# Mutating a nanobody against a bacterial DUF2255 domain-containing protein

Target, a bacterial DUF2255 domain-containing protein: MTSNILNIAIDLPKLLIRQAIQPLRLALRKSTTLPDTQQELAELVNHSLKHQIRAGFTHRFIDILFVTVGNRVFCRRYTYGEPSWHSAFLIDPAGQVKLDKTIVTIKAQQPEDMDTIVPAVNQAYADKLKKLGARFMLAGAVEPRAQESTMELILDNQGEKR

Starting nanobody (VHH), numbered sequentially along the chain: QVQLQESGGGLVQPGGSLRLSCTASESIDSLIFVGWYRQISGKERELVARIFLFLPAEDYSDSVKGRFTITRDNTKNTVYLQMNSLKRGDTAVYYCNAGRRRDSDVYDIWGQGTQVTVSS

Computed backbone of the complex, before any changes:
């Protein structure tokens, strides 16, 4: 038995523990920084508590609830007065979301696969509202006019470094 | 550890009013909801009212709609329950309750309770 072999064996578990902690620290930092991909946007949505949206870049942010289906991000109206964020996005898709403190530039569009994606979006609202203790909101989130308001949010990485 | 401190309970006549306060030991912006449950003697604890912090949404039990109003003051980390037109059936211990996010889950936080007694 040599001291070098024993030192290596003792130190290896500490190194493995530090290596395991490092990915967690990186994941936590990434959840608070700008997303580079649509998947990272969806992950940030799922990690964030407070969701806000605005059409364009100068209006006030309004409260909203985003849901995800895979890496796709969706929202719906829960108020139906005009002028609205929804009507504004139908004219010009450019805008922003605010996920806790992180502001992300996006484009909003109606899903091209509305008939097939709407049931999955309904289920995503059911799952999220259950987790938030807000099941009483589900009927409003999945009623026909809410379903018709479904918008998909696509990351717009204009001006970001590559 | 978030702690909730209730105040404002007491004795009041039917038709009277009380305001309950619930103060959190941390910012209420980190909570998913804050609200009130009550336990009427001999019954299970029941929801009274909740305010959600991710959307401007409030949940009231049917028995208190139109009589009770829940509001918040983020600068004081406090949620208020204004109880108007009180009835003898509102006599209960009132508990502040909050939901806190932990990873992808929500767990409940409870206060110690404050007695409200509606009696002539």
């Amino acid at each position: 038995m040599t001291s070098n072999i024993l030192n290596i064996a003792i130190d290896l578990p500490k190194l493995l523990i530090r290596q395991a902690i490092q990915p967690l620290r990186l994941a936590l930092r990434k959840s608070t920084t700008l997303p580079d991909t649509q998947q990272e946007l969806a992950e940030l949505v799922n990690h964030s508590l407070k969701h806000q949206i605005r059409a364009g870049f100068t209006h006030r942010f309004i409260d909203i609830l985003f849901v995800t289906v895979g890496n796709r991000v969706f929202c719906r109206r829960y108020t139906y007065g005009e002028p609205s964020w929804h009507s504004a996005f139908l004219i010009d898709p450019a805008g922003q979301v605010k996920l806790d403190k992180t502001i992300v530039t996006i484009k909003a569009q109606q899903p091209e696969d509305m008939d097939t994606i709407v049931p999955a979006v309904n289920q995503a609202y059911a799952d999220k509202l259950k987790k938030l203790g807000a099941r009483f909101m589900l009927a409003g989130a999945v009623e026909p006019r809410a379903q018709e308001s479904t918008m998909e949010l696509i990351l717009d990485n204009q001006g970001e470094k590559r | 550890q978030v702690q909730l401190q209730e105040s404002g309970g007491g004795l009041v006549q039917p038709g009277g009013s009380l305001r309950l306060s619930c103060t959190a030991s941390e910012s209420i912006d980190s909570l998913i909801f804050v609200g009130w449950y009550r336990q009427i003697s001999g019954k299970e604890r029941e929801l009274v009212a909740r305010i959600f912090l991710f959307l401007p949404a409030e949940d009231y039990s049917d028995s208190v709609k139109g009589r009770f109003t829940i509001t918040r003051d983020n600068t004081k980390n406090t949620v208020y329950l204004q109880m108007n037109s009180l009835k003898r059936g509102d006599t209960a211990v009132y508990y502040c309750n909050a939901g806190r996010r932990r990873d992808s889950d929500v767990y409940d936080i409870w206060g110690q309770g404050t007695q409200v007694t509606v009696s002539s």

All structures here, and every gain, loss or tie in binding, are computed rather than measured.

## Step 1: G99->R

For the G99->R variant, predicted affinity for the target rises relative to the starting design. Glycine at this CDR3 position makes no stable contact, whereas arginine hydrogen-bonds to the backbone of target K131. Binder R101 also gains packing against target S48. A long side chain tipped with hydrogen-bond donors plausibly suits this spot because it can reach the main chain of a target helix. R99 is carried forward.

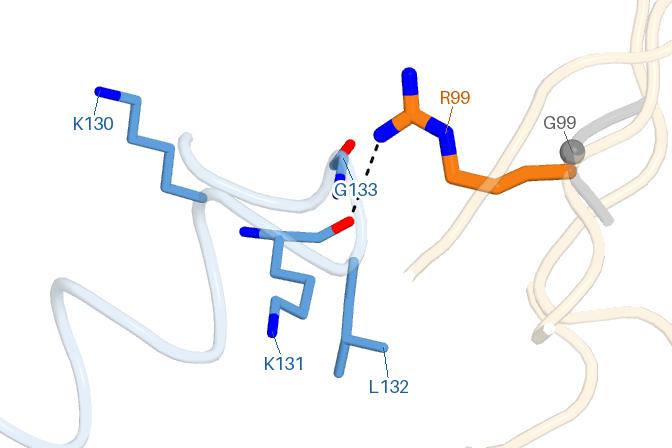
G99->R beside target K130, K131, L132 and G133, with the old side chain gray, the new one orange and target residues blue. Each close-up shows one of several predicted models, with close polar atoms joined by dashes; some don't hold up in repeat predictions, and the text doesn't count them.

## Step 2: L53->M

With L53->M, the computed affinity of the binder rises. Leucine and methionine alike only graze target K50 from this CDR2 position, so the contacts do not explain the gain. M53 joins the best design so far.

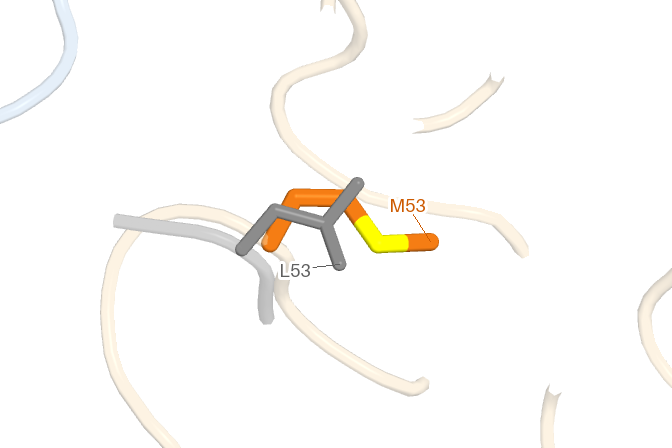
L53->M, with no target residue near enough to be drawn.

## Step 3: F52->L

With F52->L, the modelled binder appears to bind the target more tightly. In CDR2, phenylalanine lies against target G133, A134 and F136; leucine keeps A134 and F136 but gives up G133. Binder F33 now packs against that glycine, and binder A57 gains contact with target F136 and M137. The smaller side chain may preserve the hydrophobic contact while letting its neighbors settle closer. L52 is kept.

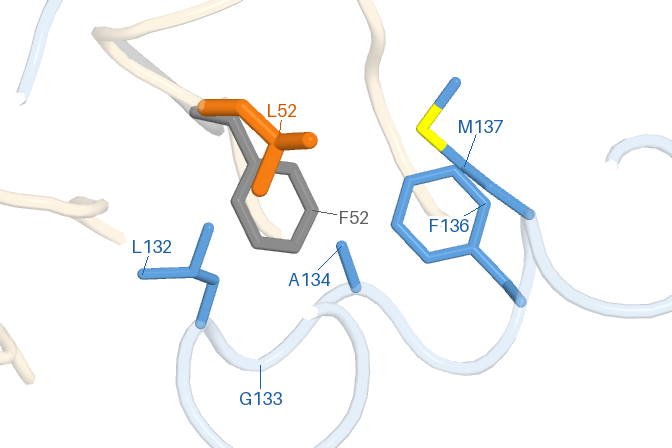
F52->L beside target L132, G133, A134, F136 and M137.

## Step 4: F54->A

F54->A is predicted to strongly disfavor complex formation. The CDR2 phenylalanine rests against target L65 and L132, bridging a loop and a helix. With alanine, no reliable bound arrangement emerges, so there are no new contacts to compare. Removing the ring probably takes away a major hydrophobic anchor. F54 stays.

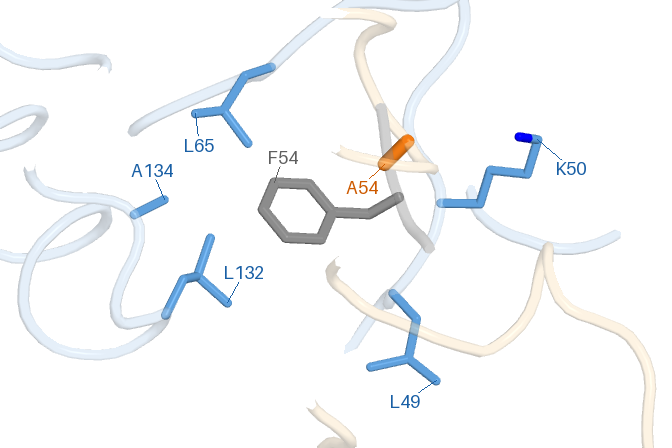
F54->A with target L49, K50, L65, L132 and A134.

## Step 5: F54->M

For the F54->M variant, predicted affinity falls sharply relative to the best design so far. Methionine still reaches target L132, but touches L49 in place of L65. Binder F33 shifts from target L132 toward A134 and F136, binder L52 loses target F136, and the hydrogen bond from binder R99 disappears. Hydrophobicity alone seems insufficient here: a flexible chain may not hold the interface in register as a broad, rigid ring does. The mutation is dropped.

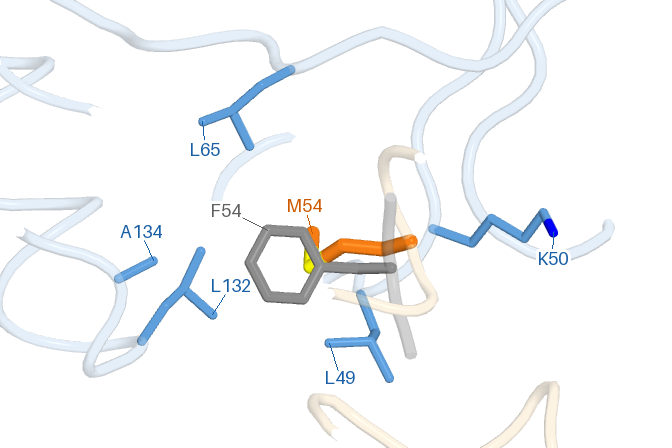
F54->M with target L49, K50, L65, L132 and A134.

## Step 6: L31->I

With L31->I, the expected affinity of the binder falls steeply. Either side chain merely brushes target L49 from CDR1, and the differences lie elsewhere. Binder F33 loses target L132, binder P56 loses target D63, and binder R99 loses its hydrogen bond, while binder R50 and L52 pick up target F136 and M137, respectively. Isoleucine branches closer to the backbone than leucine, which may alter how the loop sits. L31 is retained.

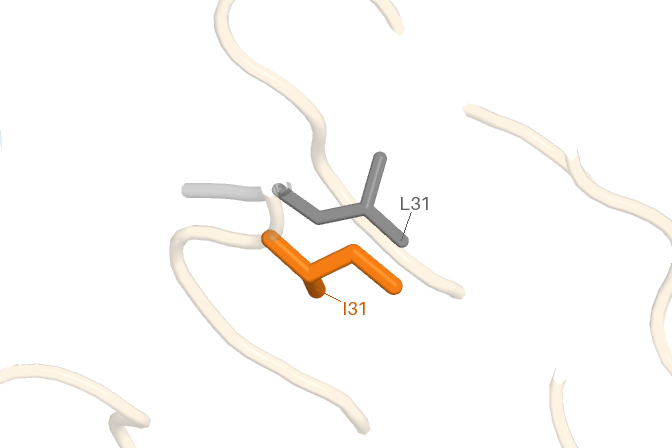
L31->I, with no target residue within drawing range.

## Step 7: L52->A

With L52->A, the binder appears in the prediction to bind less tightly. Leucine covers target A134 and F136, while alanine makes no lasting contact. Binder F33 moves onto those residues and leaves target L132, binder F54 trades target L65 for M137, and binder P56 loses target D63. A methyl group seems too small for this space, and the neighbors apparently compensate at the expense of their own contacts. Leucine stays.

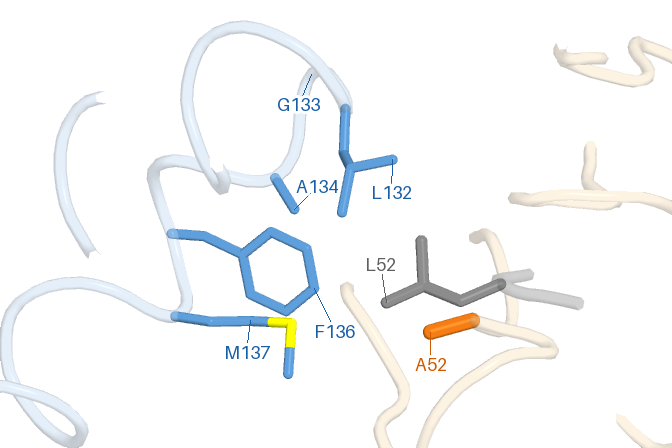
L52->A beside target L132, G133, A134, F136 and M137.

## Step 8: S30->N

S30->N is predicted to leave complex formation essentially unaffected. Serine and asparagine both make only glancing contact with target L49, suggesting that this CDR1 side chain contributes little. The best design so far keeps S30.

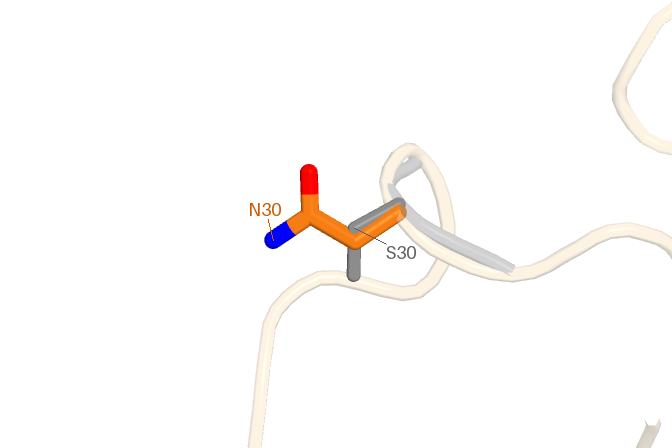
S30->N, with no target residue close enough to appear.

## Step 9: L52->W

For the L52->W variant, computed affinity drops far below that of the best design so far. Tryptophan extends leucine's contact with target A134 and F136 to G133 and M137, and binder F54 also reaches M137. However, binder F33 loses target L132 and G133, and binder R50 loses its hydrogen bond to the G133 backbone. The bulky indole probably crowds out these neighbors, so a wider footprint for one residue need not improve the interface. It is not adopted.

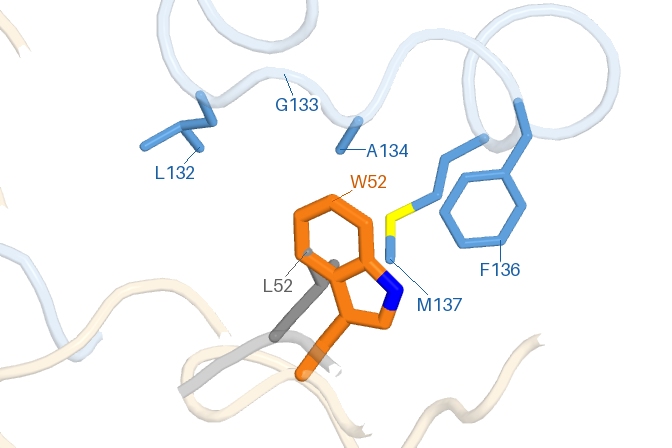
L52->W beside target L132, G133, A134, F136 and M137.

## Step 10: P56->Q

With P56->Q, the predicted affinity of the binder falls sharply. The CDR2 proline packs against target D63, which glutamine only skims. Binder F33 slides from target L132 toward A134 and F136, and binder F54 gains target K50. Binder L52 loses target F136, and the hydrogen bond from binder R99 is gone. Proline restricts the backbone, so it may hold CDR2 in a shape that fits the target. P56 remains.

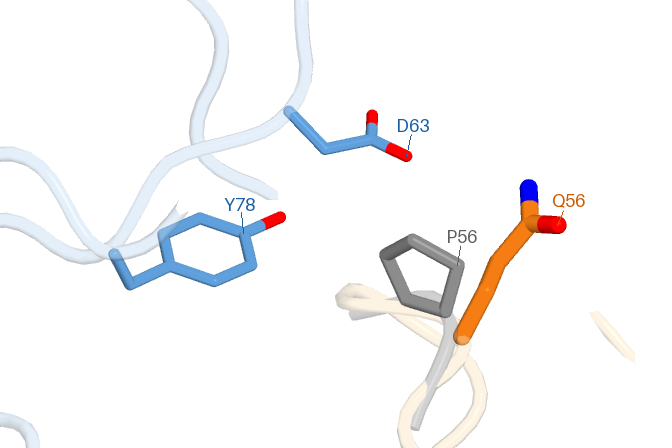
P56->Q with target D63 and Y78.

## Step 11: I28->L/A57->V/R101->M/R102->V

With I28->L/A57->V/R101->M/R102->V, the modelled binder appears to bind more tightly. Position 28 in CDR1 and position 102 in CDR3 have no persistent target contact before or after. In CDR2, V57 meets target F136 and M137 as alanine did, with a larger nonpolar side chain. In CDR3, the hydrogen bond from R101 to the backbone of target N46 gives way to packing of M101 against target L49.

Both V57 and M101 suit their hydrophobic partners, and removing the arginines could ease repulsion from the target's nearby lysines. No mutation is tested alone, so none can take the credit. All four are carried forward.

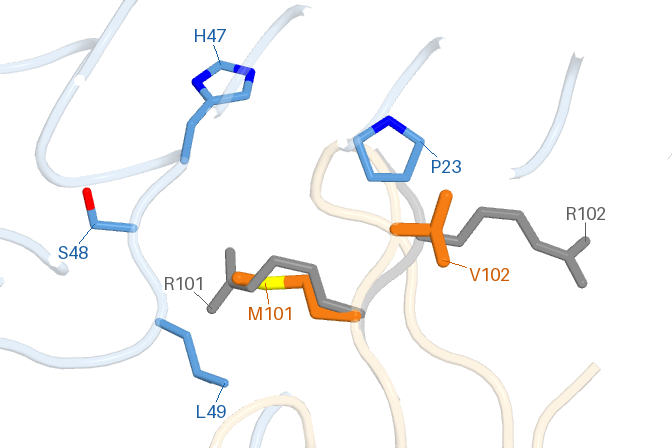
R101->M and R102->V near target P23, H47, S48 and L49, with the old binder superimposed on the new pose.

## Step 12: S30->I/I32->Y/L52->S/F54->Y

S30->I/I32->Y/L52->S/F54->Y is expected to strongly disfavor complex formation. Beforehand, binder S30 grazes target L49, binder I32 packs on target L49 and L132, binder L52 on target A134 and F136, and binder F54 on target L65 and L132. Afterward, the binder cannot be placed with confidence. The new tyrosines and serine bring hydroxyl groups to nonpolar surfaces, where burial could be costly, but the individual effects cannot be separated. The set is discarded.

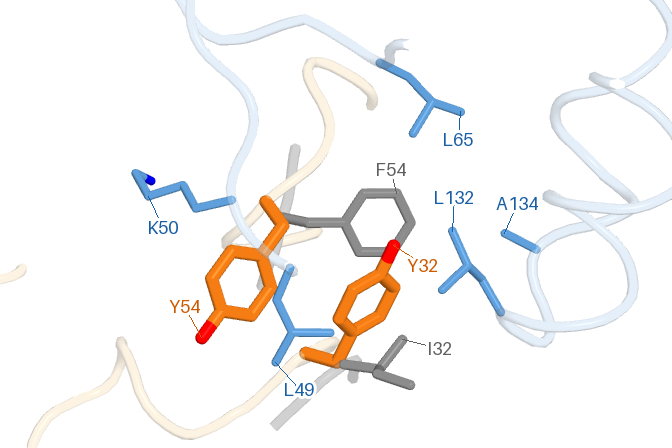
F54->Y and I32->Y with target L49, K50, L65, L132 and A134.

## Step 13: L31->I/F33->M/L52->I/F54->M

For the L31->I/F33->M/L52->I/F54->M variant, predicted affinity falls steeply relative to the best design so far. Binder position 31 loses its faint contact with target L49, and M33 keeps target G133 without phenylalanine's contact with L132. Binder I52 retains target A134 and F136, M54 again swaps target L65 for L49, and binder R50 gains target F136. L31->I and F54->M were each strongly unfavorable alone and may account for the loss, leaving the other two mutations hard to judge. None is kept.

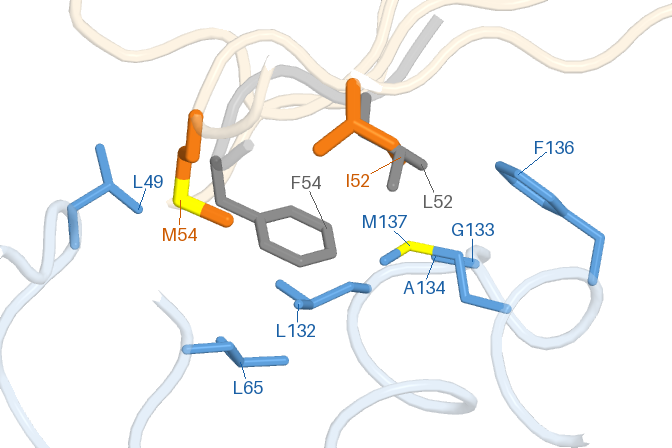
F54->M and L52->I with target L49, L65, L132, G133, A134, F136 and M137.

## Step 14: L52->W

With L52->W, now on the design from step 11, computed affinity again falls sharply. Tryptophan spreads across target G133, A134, F136 and M137. As before, binder F33 loses target L132 and G133, and binder R50 loses its hydrogen bond. Binder F54 gains target M137 and binder R99 gains a hydrogen bond to the backbone of target L132, evidently without making up the difference. Seeing the same losses in two backgrounds supports the crowding explanation. L52 stays.

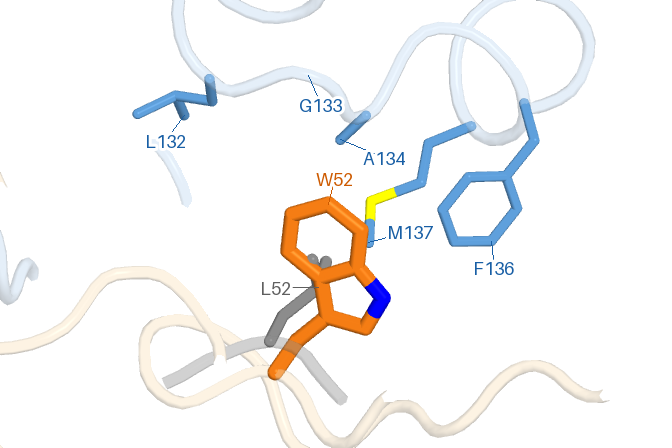
L52->W among target L132, G133, A134, F136 and M137.

## Step 15: L52->I/E58->Q/D59->T/D103->N

With L52->I/E58->Q/D59->T/D103->N, the binder is predicted to bind much less tightly. Binder I52 keeps target F136 but loses A134. Nearby in CDR2, Q58 still skims target F136 and T59 packs on it as aspartate did, while N103 in CDR3 newly brushes target H47. Binder P56 loses target D63, and binder V57 loses target M137. The altered shape at 52 could matter, as could removing three negative charges near a lysine-bearing surface; this variant cannot distinguish them. The set is dropped.

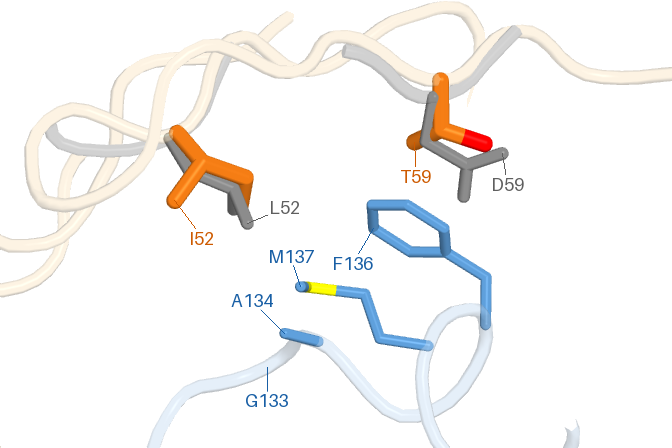
L52->I and D59->T beside target G133, A134, F136 and M137.

## Step 16: D59->P

D59->P likely disfavors complex formation, according to the prediction. Proline touches target F136 just as aspartate does, but other contacts move. Binder F54 leaves target L65 and L132 for L49 and K50, binder L55 loses target D63, and binder S104 gains target N46. Proline's backbone constraint may reshape CDR2 enough to dislodge its aromatic anchor. D59 is retained.

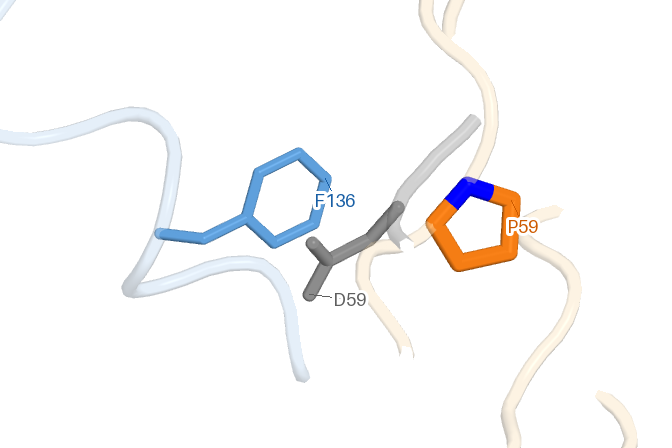
D59->P beside target F136.

## Step 17: R99->F

For the R99->F variant, modelled affinity falls far below that of the best design so far. Phenylalanine cannot make arginine's hydrogen bond to the backbone of target K131 and only grazes L132 and G133. Binder F33 loses both of those residues, binder L52 loses target A134, and binder R72 comes close to the like-charged target K50. Binder R50 and P56 gain target F136 and Y78, respectively. Since arginine outperforms both glycine and phenylalanine, its advantage probably lies in hydrogen bonding more than bulk. R99 stays.

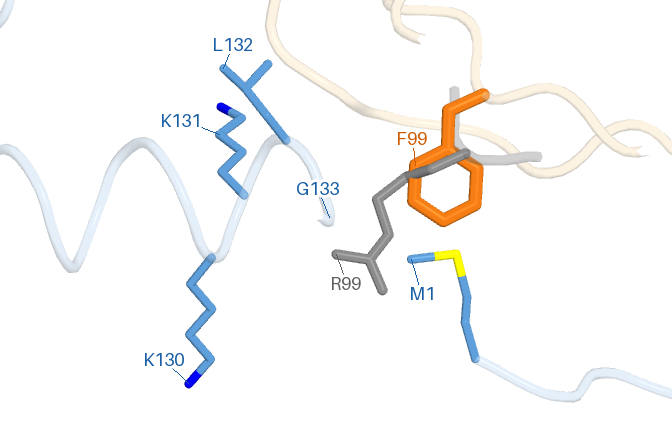
R99->F with target M1, K130, K131, L132 and G133.

## Step 18: S30->V

With S30->V, the predicted affinity of the binder stays about where it was. Valine, like serine and asparagine, makes only marginal contact with target L49. This position seems to tolerate small polar and nonpolar side chains alike, and S30 is left in place.

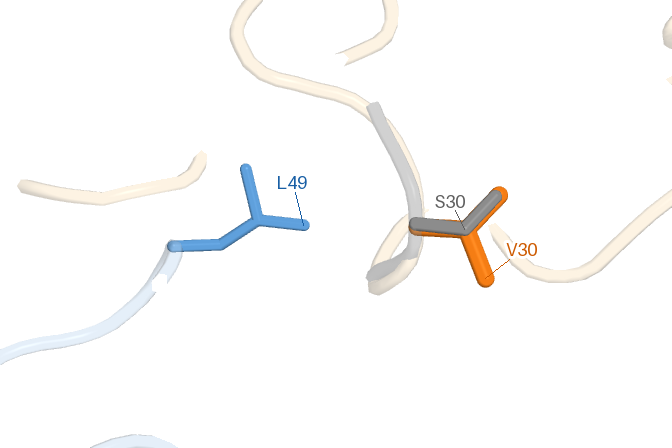
S30->V beside target L49.

## The final design

The best design overall comes from step 11 and carries I28->L/F52->L/L53->M/A57->V/G99->R/R101->M/R102->V. It is predicted to bind far better than the starting nanobody, with a confidently modelled interface.

Final sequence: QVQLQESGGGLVQPGGSLRLSCTASESLDSLIFVGWYRQISGKERELVARILMFLPVEDYSDSVKGRFTITRDNTKNTVYLQMNSLKRGDTAVYYCNARRMVDSDVYDIWGQGTQVTVSS

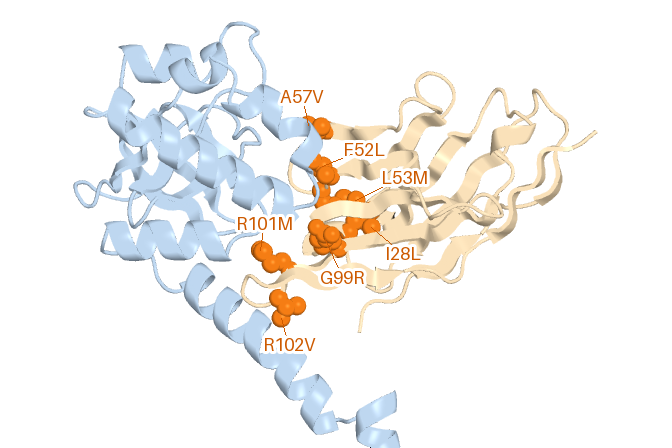
The whole final complex, with the target pale blue, the binder pale orange and the side chains that differ from the start as orange spheres.

## What this target wants from a binder

The predictions favor nonpolar packing around target L49, L65 and the stretch from L132 to M137. They prefer phenylalanine at binder position 54, spanning target L65 and L132, and a medium-sized leucine at 52 against target A134 and F136. Binder I32 and F33 add to the cover over target L132, and F33 loses that contact in many of the less favored variants. Binder L55 lies against target D63, I64, Y78 and M137, with P56 also on D63. Binder V57 and M101 fit the hydrophobic theme, though their support comes only from a combined change.

The favored polar contacts include hydrogen bonds to the target's backbone, from binder R50 to G133 and from binder R99 to K131. In the final model, the backbone of binder S104 also hydrogen-bonds to target K131, and binder V106 packs against that lysine.

The predictions argue against alanine or methionine at binder position 54, too little or too much bulk at 52, and phenylalanine at 99. They also disfavor changes that may reshape the loops: isoleucine at 31, glutamine for the proline at 56, and proline at 59. Position 30 appears tolerant, whereas the preference for methionine at 53 has no clear explanation in the contacts.